# Minibinder design against a Plantactinospora CBM2 domain-containing protein

The target is a CBM2 domain-containing protein from Plantactinospora.

Target sequence: MQPWRRFVGTLLAATGTVALAFAGPAAAAPRASADLAAIACRSEYQLSNVWQGGFTGSVKVTNTGTQPIEDWRLAFDLAPTTARITQAWNGLLISFYAPVRINAPRWAEDLAPGQAHEIGFSGEFVGEQSAVWISNVKLNDTPCSYT

Starting minibinder: NEKIERIKNKLKNMTQLRIKILQSQIKKAKKEGWSEEEIIDMIEFEIERFIGQVIHMIIDILLE

Predicted structure:
């Protein structure tokens, strides 16, 4: 039994709005949704804690496109250049150094339009540092906008 | 030996953090209405990944 798969196919398009009163309003259906990027994402990074030589942070990615992002693959760079990831959760850590790569866990493989997922990680760096940050965030090779 | 002490210290810190994170994930999953079976499957996944991350850390230190 795949517990997380219960979300698939749950939603019938309930198109039963007003609809049938007149044909004219149907033409007013916003084309904006059809003109929106099919694949698009937004990222929000949070540095949860920084101490001497270590840090904990997270990134929340949101599907801002019109189509599902399946088997998502997250990539990003780290700063400073001495920083590396040593453990991750809510994701499968593939590459520990920039570009960091984290793939979808089996219980959150896909992102439906509007859906978000938060990936957490901890790591290390050399020297005195007040912050560790990420850049060049991509989801399935698509650059994400930042919040 | 210096490498062994480093491995022991990193393992301690990684494990302490992992346990805190697992507790938070379980609390969130319960709030979201996950079944016990779903929560156990998530925990098993996260522990499997943690073991791999520990192995990576050990190999990194041994190959220095």
């Amino acid at each position: 039994m795949q517990p997380w798969r219960r979300f698939v196919g749950t939603l019938l398009a309930a198109t039963g709005t007003v609809a049938l009163a007149f044909a004219g309003p149907a033409a007013a259906a916003p084309r904006a949704s059809a003109d929106l990027a099919a694949i698009a994402c937004r990222s929000e990074y949070q540095l949860s804690n920084v101490w001497q030589g270590g840090f904990t942070g997270s990134v929340k990615v949101t599907n801002t496109g019109t189509q599902p992002i399946e088997d998502w693959r997250l990539a990003f760079d780290l700063a400073p250049t001495t920083a590396r990831i040593t453990q991750a959760w809510n994701g499968l850590l593939i590459s520990f150094y920039a570009p960091v790569r984290i793939n979808a866990p089996r219980w959150a493989e896909d992102l439906a339009p509007g859906q978000a997922h938060e990936i957490g990680f901890s790591g290390e760096f050399v020297g005195e540092q007040s912050a560790v940050w990420i850049s060049n965030v991509k989801l399935n090779d698509t650059p994400c906008s930042y919040t | 030996n210096e490498k062994i002490e480093r491995i022991k210290n990193k393992l301690k810190n990684m494990t302490q953090l992992r346990i805190k994170i697992l507790q938070s994930q379980i609390k969130k999953a319960k709030k979201e209405g996950w079944s016990e079976e779903e929560i156990i499957d998530m925990i098993e996944f996260e522990i499997e990944r943690f073991i791999g991350q520990v192995i990576h850390m050990i190999i990194d230190i041994l190959l220095e």

All structures here are models, and every effect on binding is predicted from them rather than measured.

## Around the target's W89, W4 and R106

The first candidate carries I21L, and computed binding goes down sharply. In the starting design, I21 on the binder's first helix rests against the target's W89. With leucine, the binder cannot be placed reliably. The two side chains are the same size but branch at different carbons, which suggests that shape matters here as well as hydrophobicity.

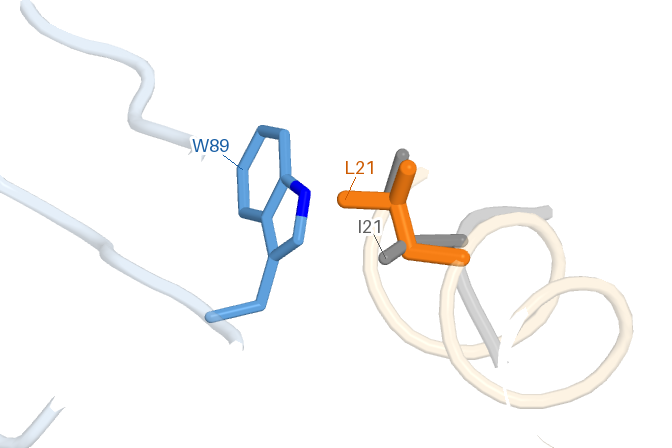
I21L beside the target's W89, with the old side chain in gray, the new one in orange and target residues in blue. In every panel, a dashed line is a polar contact in that particular model; the description keeps to bonds found in a majority of the models.

E46W, on the binder's second helix, brings a large predicted loss. E46 lies against the target's W89 and hydrogen bonds to the backbone of its neighbor N90. Tryptophan is much bulkier and has no carboxylate to accept such a bond. Either difference could explain why this candidate has no convincing bound model.

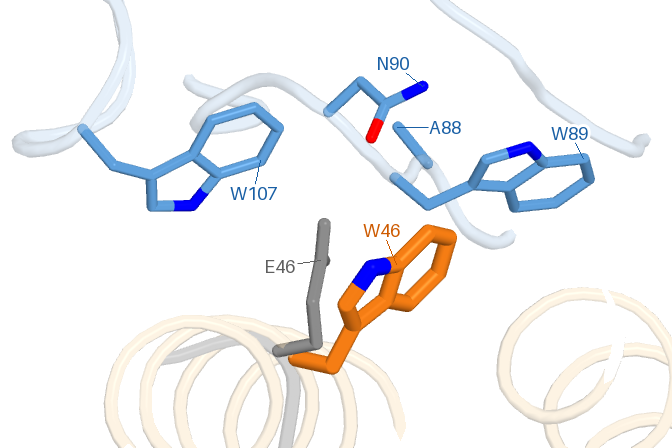
E46W laid onto the parent's pose, with the target's A88, W89, N90 and W107.

D41Q is computed to be strongly unfavorable. The binder's D41, on the second helix, touches the target's W4 and holds its R106 through a salt bridge and a backbone hydrogen bond. Glutamine is longer and neutral, so it cannot form the salt bridge. That is a plausible cause, although the new pose is too uncertain to confirm it.

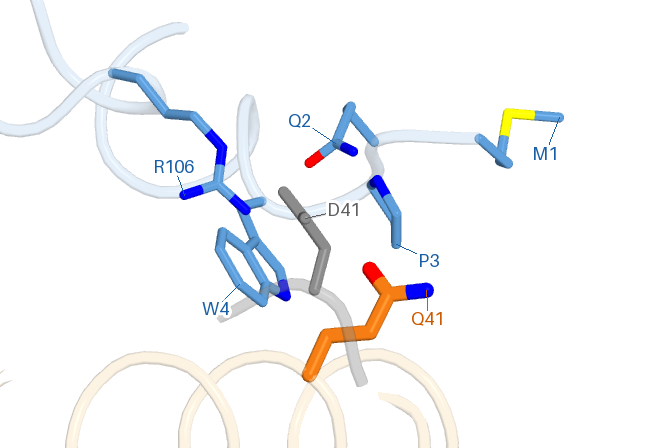
D41Q near the target's P3, W4 and R106.

With E38T, computed binding goes up. E38, near the start of the binder's second helix, leans on the target's P3 and W4, whereas the shorter threonine makes no consistent contact. Elsewhere, the binder's R18 gains packing against the target's Q87 and W89, and the binder's F45 reaches target G91. The binder's M14 loses its backbone hydrogen bond to target Q87, and binder D41 loses its salt bridge and hydrogen bond to target R106. Removing a long, charged side chain from this edge may let the center of the interface settle more closely. This candidate becomes the parent.

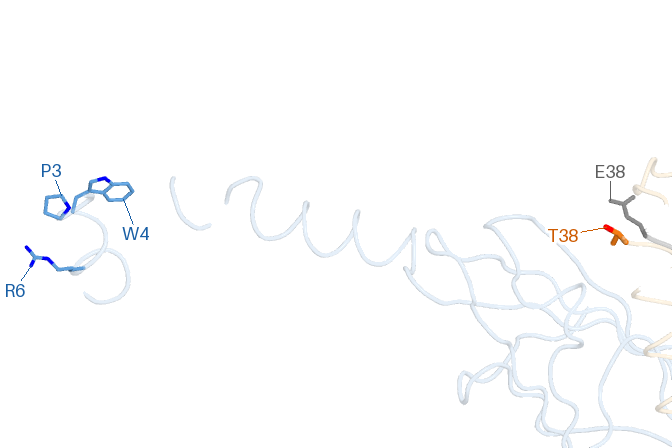
E38T with the target's P3, W4 and R6.

## The target's R84, Q87 and nearby strands

The mutation D60E gives a large predicted loss. D60, late in the binder's second helix, forms a salt bridge with the target's R84. Glutamate keeps the charge and adds only one methylene group, yet no reliable pose emerges. The contacts do not explain so large an effect.

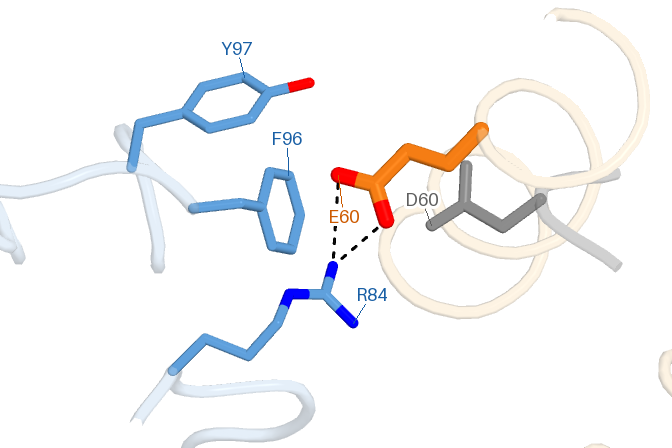
D60E with the target's R84, F96 and Y97.

For L17M, computed binding drops steeply. The binder's L17 sits one helical turn from I21 and shares its contact with the target's W89. Methionine is also hydrophobic, but it is unbranched and more flexible, and may give the indole ring a less defined surface to lie on. The binder's placement becomes uncertain.

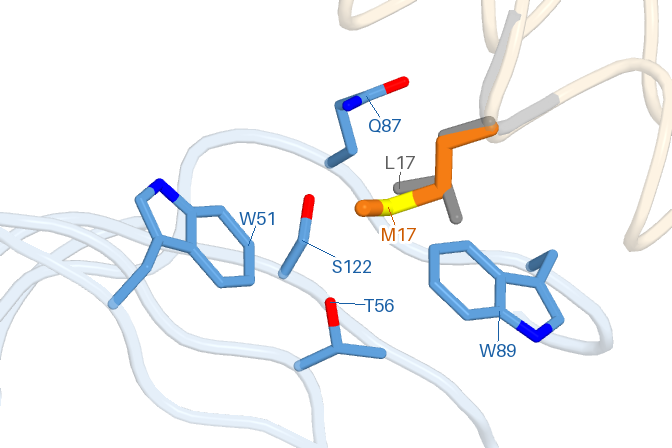
L17M laid onto the parent's pose, with the target's T56, Q87, W89 and S122.

Together, K10L, R49K and Q53R are computed to be highly unfavorable. In the parent, binder K10 on the first helix pairs with the target's E124. On the second helix, R49 lies along target L92, and Q53 touches target Q87 and hydrogen bonds to the backbone of A88. The mutations remove a salt bridge partner, reshape one basic side chain and put a new charge at a neutral hydrogen-bonding site. With no dependable pose, their effects cannot be separated.

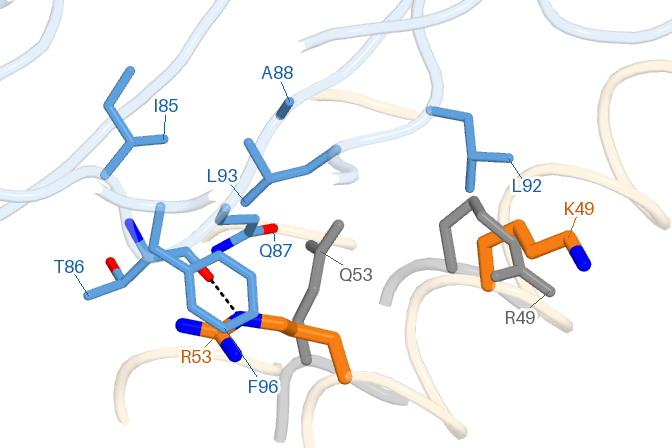
Q53R and R49K with the target's Q87, A88, L92, L93 and F96.

Combining L17F, G52F and D60E yields a predicted gain, along with a shift in pose. The binder's F17 keeps the contact with target W89, now ring against ring. G52 on the second helix had no steady contact, but F52 reaches the target's F96. Binder E60 bridges to target R84 as the aspartate did, and binder D41 again touches target R106 and forms a salt bridge with it.

The added aromatic surface may be what helps, though no single mutation can be credited. D60E alone gave a large predicted loss, so its effect appears to depend on the other mutations or on the pose. All three are carried forward in the new parent.

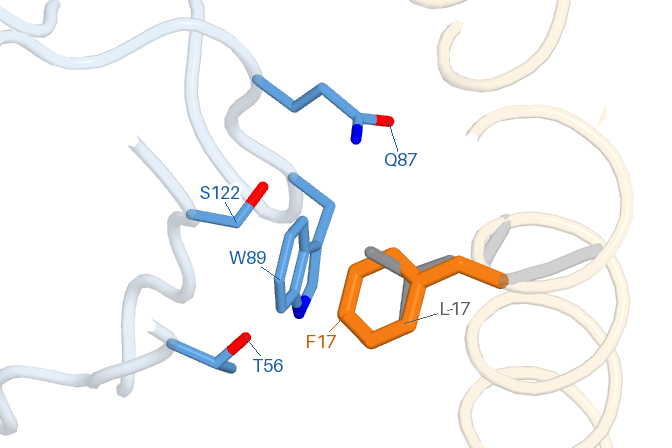
L17F with the target's T56, Q87, W89 and S122, the old binder laid onto the new pose.

## The target's W4, W89 and W107

The reversion T38E sends computed binding far down. In the current parent, the binder's T38 touches the target's W4. Glutamate makes no lasting contact, and the binder shifts. Threonine is thus preferred to glutamate in two backgrounds. Since it made no steady contact in the earlier one, the advantage may lie mainly in avoiding glutamate's length or charge.

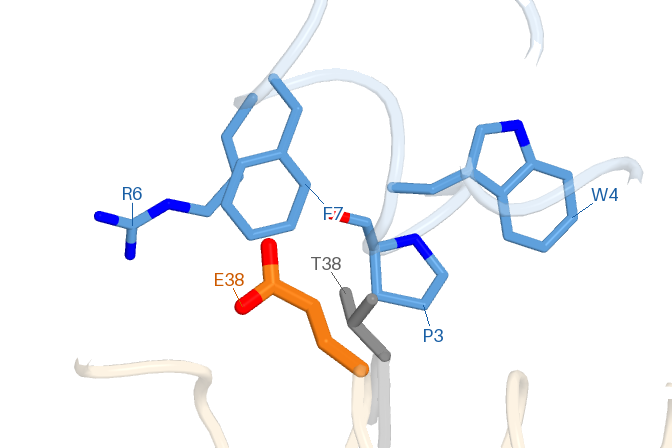
T38E with the target's P3, W4, R6 and F7.

A candidate with I21V, S35I and E44L shows a large predicted loss. The binder's V21 still meets target W89, with one carbon fewer than isoleucine. Position 35, in the binder's loop, has no regular target contact as either residue, and position 44 on the second helix only grazes target R106 before and after. The pose moves, and binder F52 comes away from target F96. That lost contact may contribute, but it cannot be traced to one mutation.

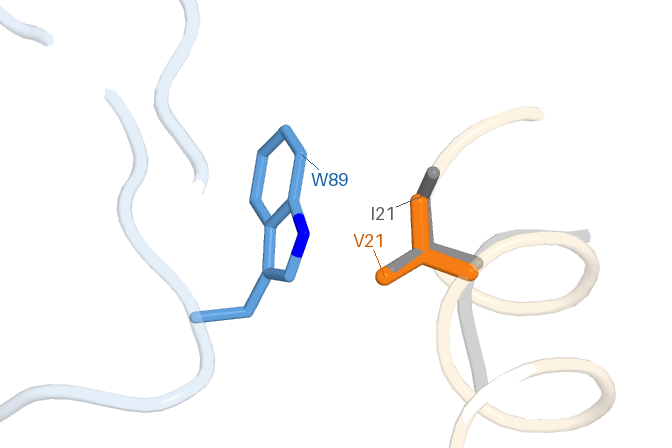
I21V beside the target's W89.

With F17W, M42F and E60W, computed binding falls a long way. In the parent, these binder positions contact the target's W89, W107 and R84, respectively. All three side chains grow, and tryptophan at 60 cannot form a salt bridge. Crowding and the lost charge are both possible reasons why no trustworthy pose is found.

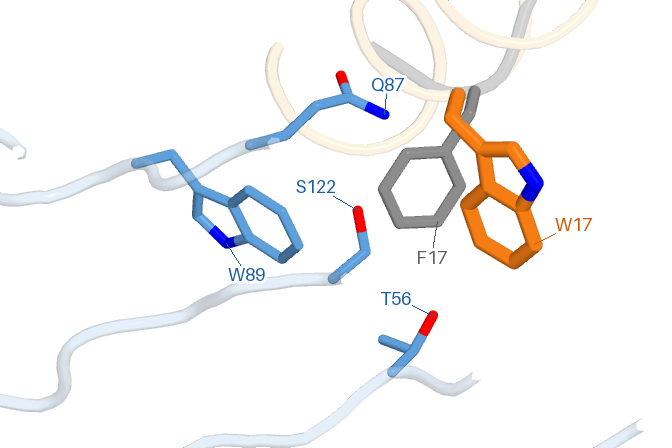
F17W laid onto the parent's pose, with the target's T56, Q87, W89 and S122.

## The target's A88–L93 segment and its neighbors

F45H is computed to be very unfavorable. F45, in the middle of the binder's second helix, fits among the target's G91, L92, P105, R106 and W107. Histidine keeps a flat ring but is smaller and more polar, and the model no longer settles on a clear pose. This site probably needs a sizable nonpolar face.

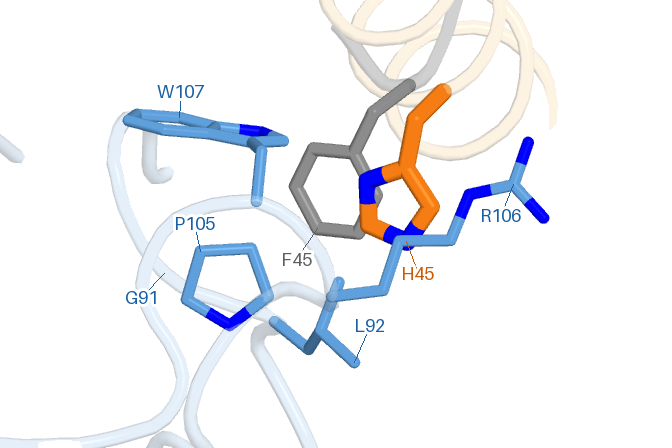
F45H among the target's G91, L92, P105, R106 and W107.

R49N raises computed binding. The binder's R49 lay against target L92, whereas N49 hydrogen bonds to the backbone of the target's A88 and G91. A short amide can both donate and accept hydrogen bonds, which likely suits this exposed stretch of main chain. The pose adjusts, and binder D41 loses its packing against target R106 while keeping the salt bridge. This candidate is the new parent.

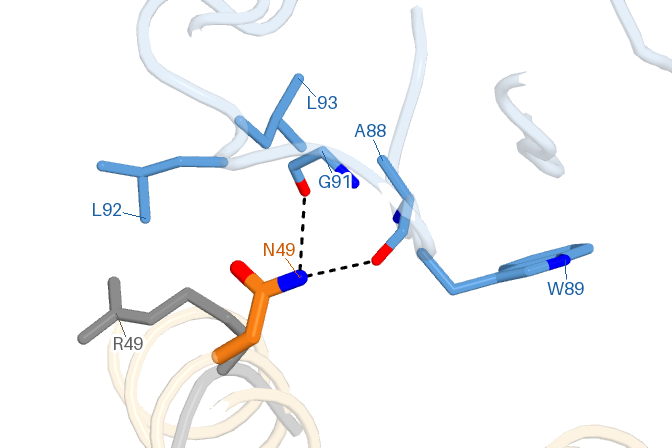
R49N with the target's A88, W89, G91, L92 and L93.

The set I21F, M42A and F52H produces a large predicted loss. Binder F21 still contacts target W89, but the pose changes. Binder A42 touches target W4 instead of W107, and binder H52 only brushes target L93, where phenylalanine rested on F96. The binder's R18 also stops packing against target Q87 and W89, and its K10 comes near the like-charged target R84. More bulk at 21 and less nonpolar surface at 42 and 52 could each contribute.

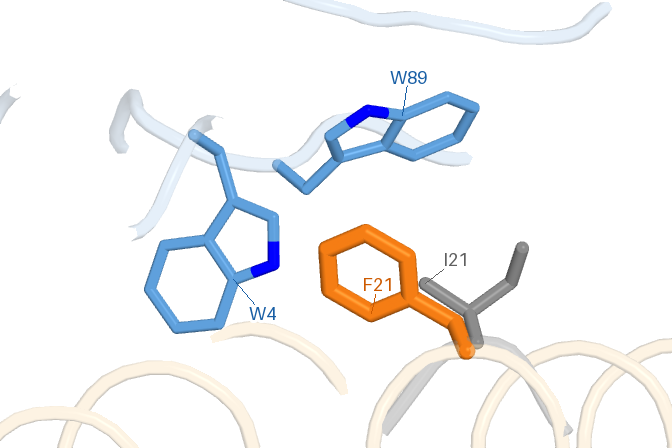
I21F with the target's W4 and W89, the old binder laid onto the new pose.

M14R, R18Q and N49M together lower computed binding greatly. On the binder's first helix, position 14 trades packing against target Q87 for a salt bridge with target E124. Binder Q18 keeps a hydrogen bond to target Q87, but lacks the arginine's packing against Q87 and W89 and its bond to the A88 backbone. Binder M49 rests on target L92 in place of asparagine's backbone hydrogen bonds. The new salt bridge apparently does not make up for what is lost along this strand.

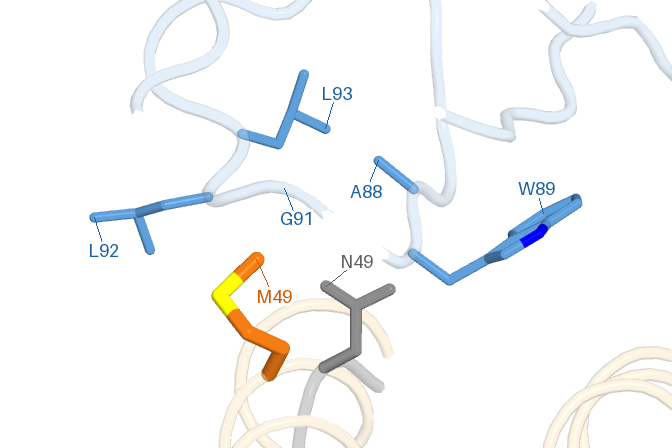
N49M with the target's A88, W89, G91, L92 and L93.

The combination of I21Y, D41W and F50H is computed to be strongly unfavorable. Binder Y21 stays on target W89, and binder W41 exchanges the salt bridge with target R106 for packing against R106 and W107. Position 50 on the second helix loses its faint contact with target Q87. In the shifted pose, binder Q53 gains contact with target F96, but binder K10 approaches target R84, and binder R18 loses its hydrogen bond to Q87 and its packing on Q87 and W89. The R18 packing was also lost in the candidate with F21, hinting that a ring at 21 displaces the first helix, though neither candidate tests this alone.

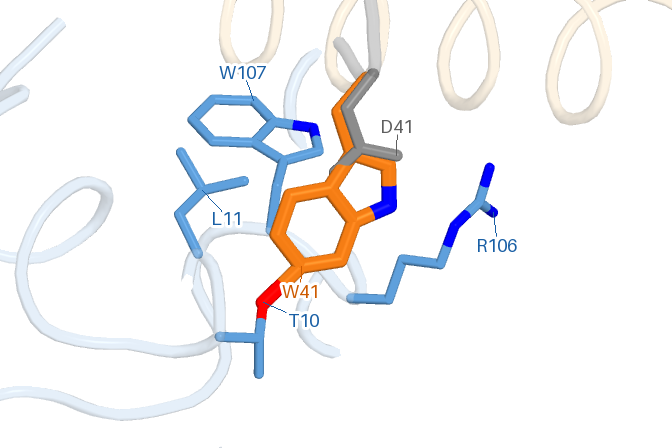
D41W with the target's T10, L11, R106 and W107, the old binder laid onto the new pose.

F17D, F45N and N49H lead to a large predicted loss. The first two put small polar groups where the binder's phenylalanines covered target W89 and the site around L92, P105 and W107. The third replaces the amide that bonds to the target's A88 and G91 backbone. No credible pose remains. The result agrees with F45H, but the three effects cannot be told apart.

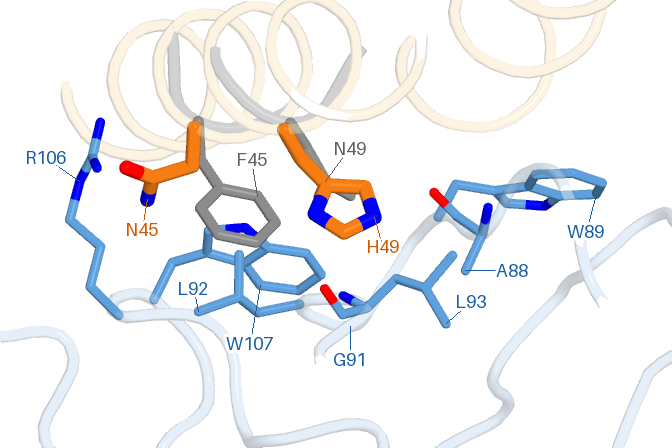
F45N and N49H laid onto the parent's pose, with the target's A88, W89, G91, L92, R106 and W107.

## What the target wants from a binder

The best design is the parent produced by R49N. It differs from the start by L17F, E38T, R49N, G52F and D60E. Its computed binding is far better than the starting design's, and its interface is modeled with confidence.

Final sequence: NEKIERIKNKLKNMTQFRIKILQSQIKKAKKEGWSEETIIDMIEFEIENFIFQVIHMIIEILLE

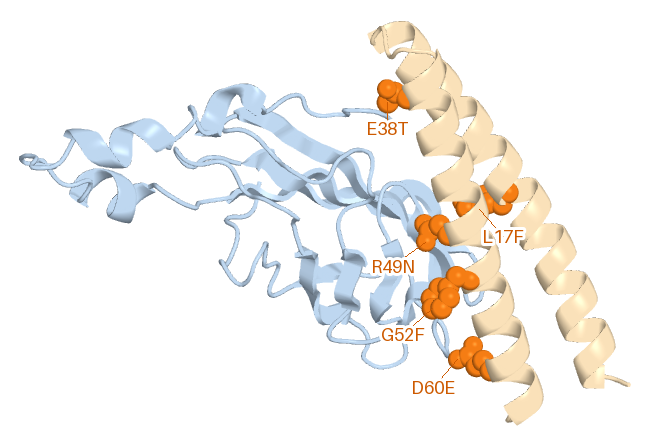
The final complex, with the target in pale blue, the binder in pale orange and the side chains that differ from the start as orange spheres.

The predictions favor well-fitted nonpolar side chains on the target's exposed aromatic residues. Binder F17 and I21 cover target W89, binder F45 fills the site among target G91, L92, P105, R106 and W107, and binder W34 and M42 also meet W107. Binder F52 and H56 lie on target F96. The evidence is most direct for I21 and F45, since F17 and F52 were introduced only as part of a group.

Along the target's Q87–G91 stretch, the predictions favor polar side chains that can reach the backbone. Binder N49 is the clearest example, supported by R18, E46 and Q53, while M14 and Q25 meet target Q87 and N90. Complementary charges line the edges: binder K10 pairs with target E124, D41 and E48 with target R106, and E60 with target R84. At binder position 38, threonine is preferred to glutamate.

The models argue against a polar ring at binder position 45, tryptophan at 46, loss of the charge at 41 and shifts that pull R18 off the target. Even conservative mutations call for care, as I21L, L17M and D60E each give a large predicted loss alone, and E60 is retained only alongside F17 and F52.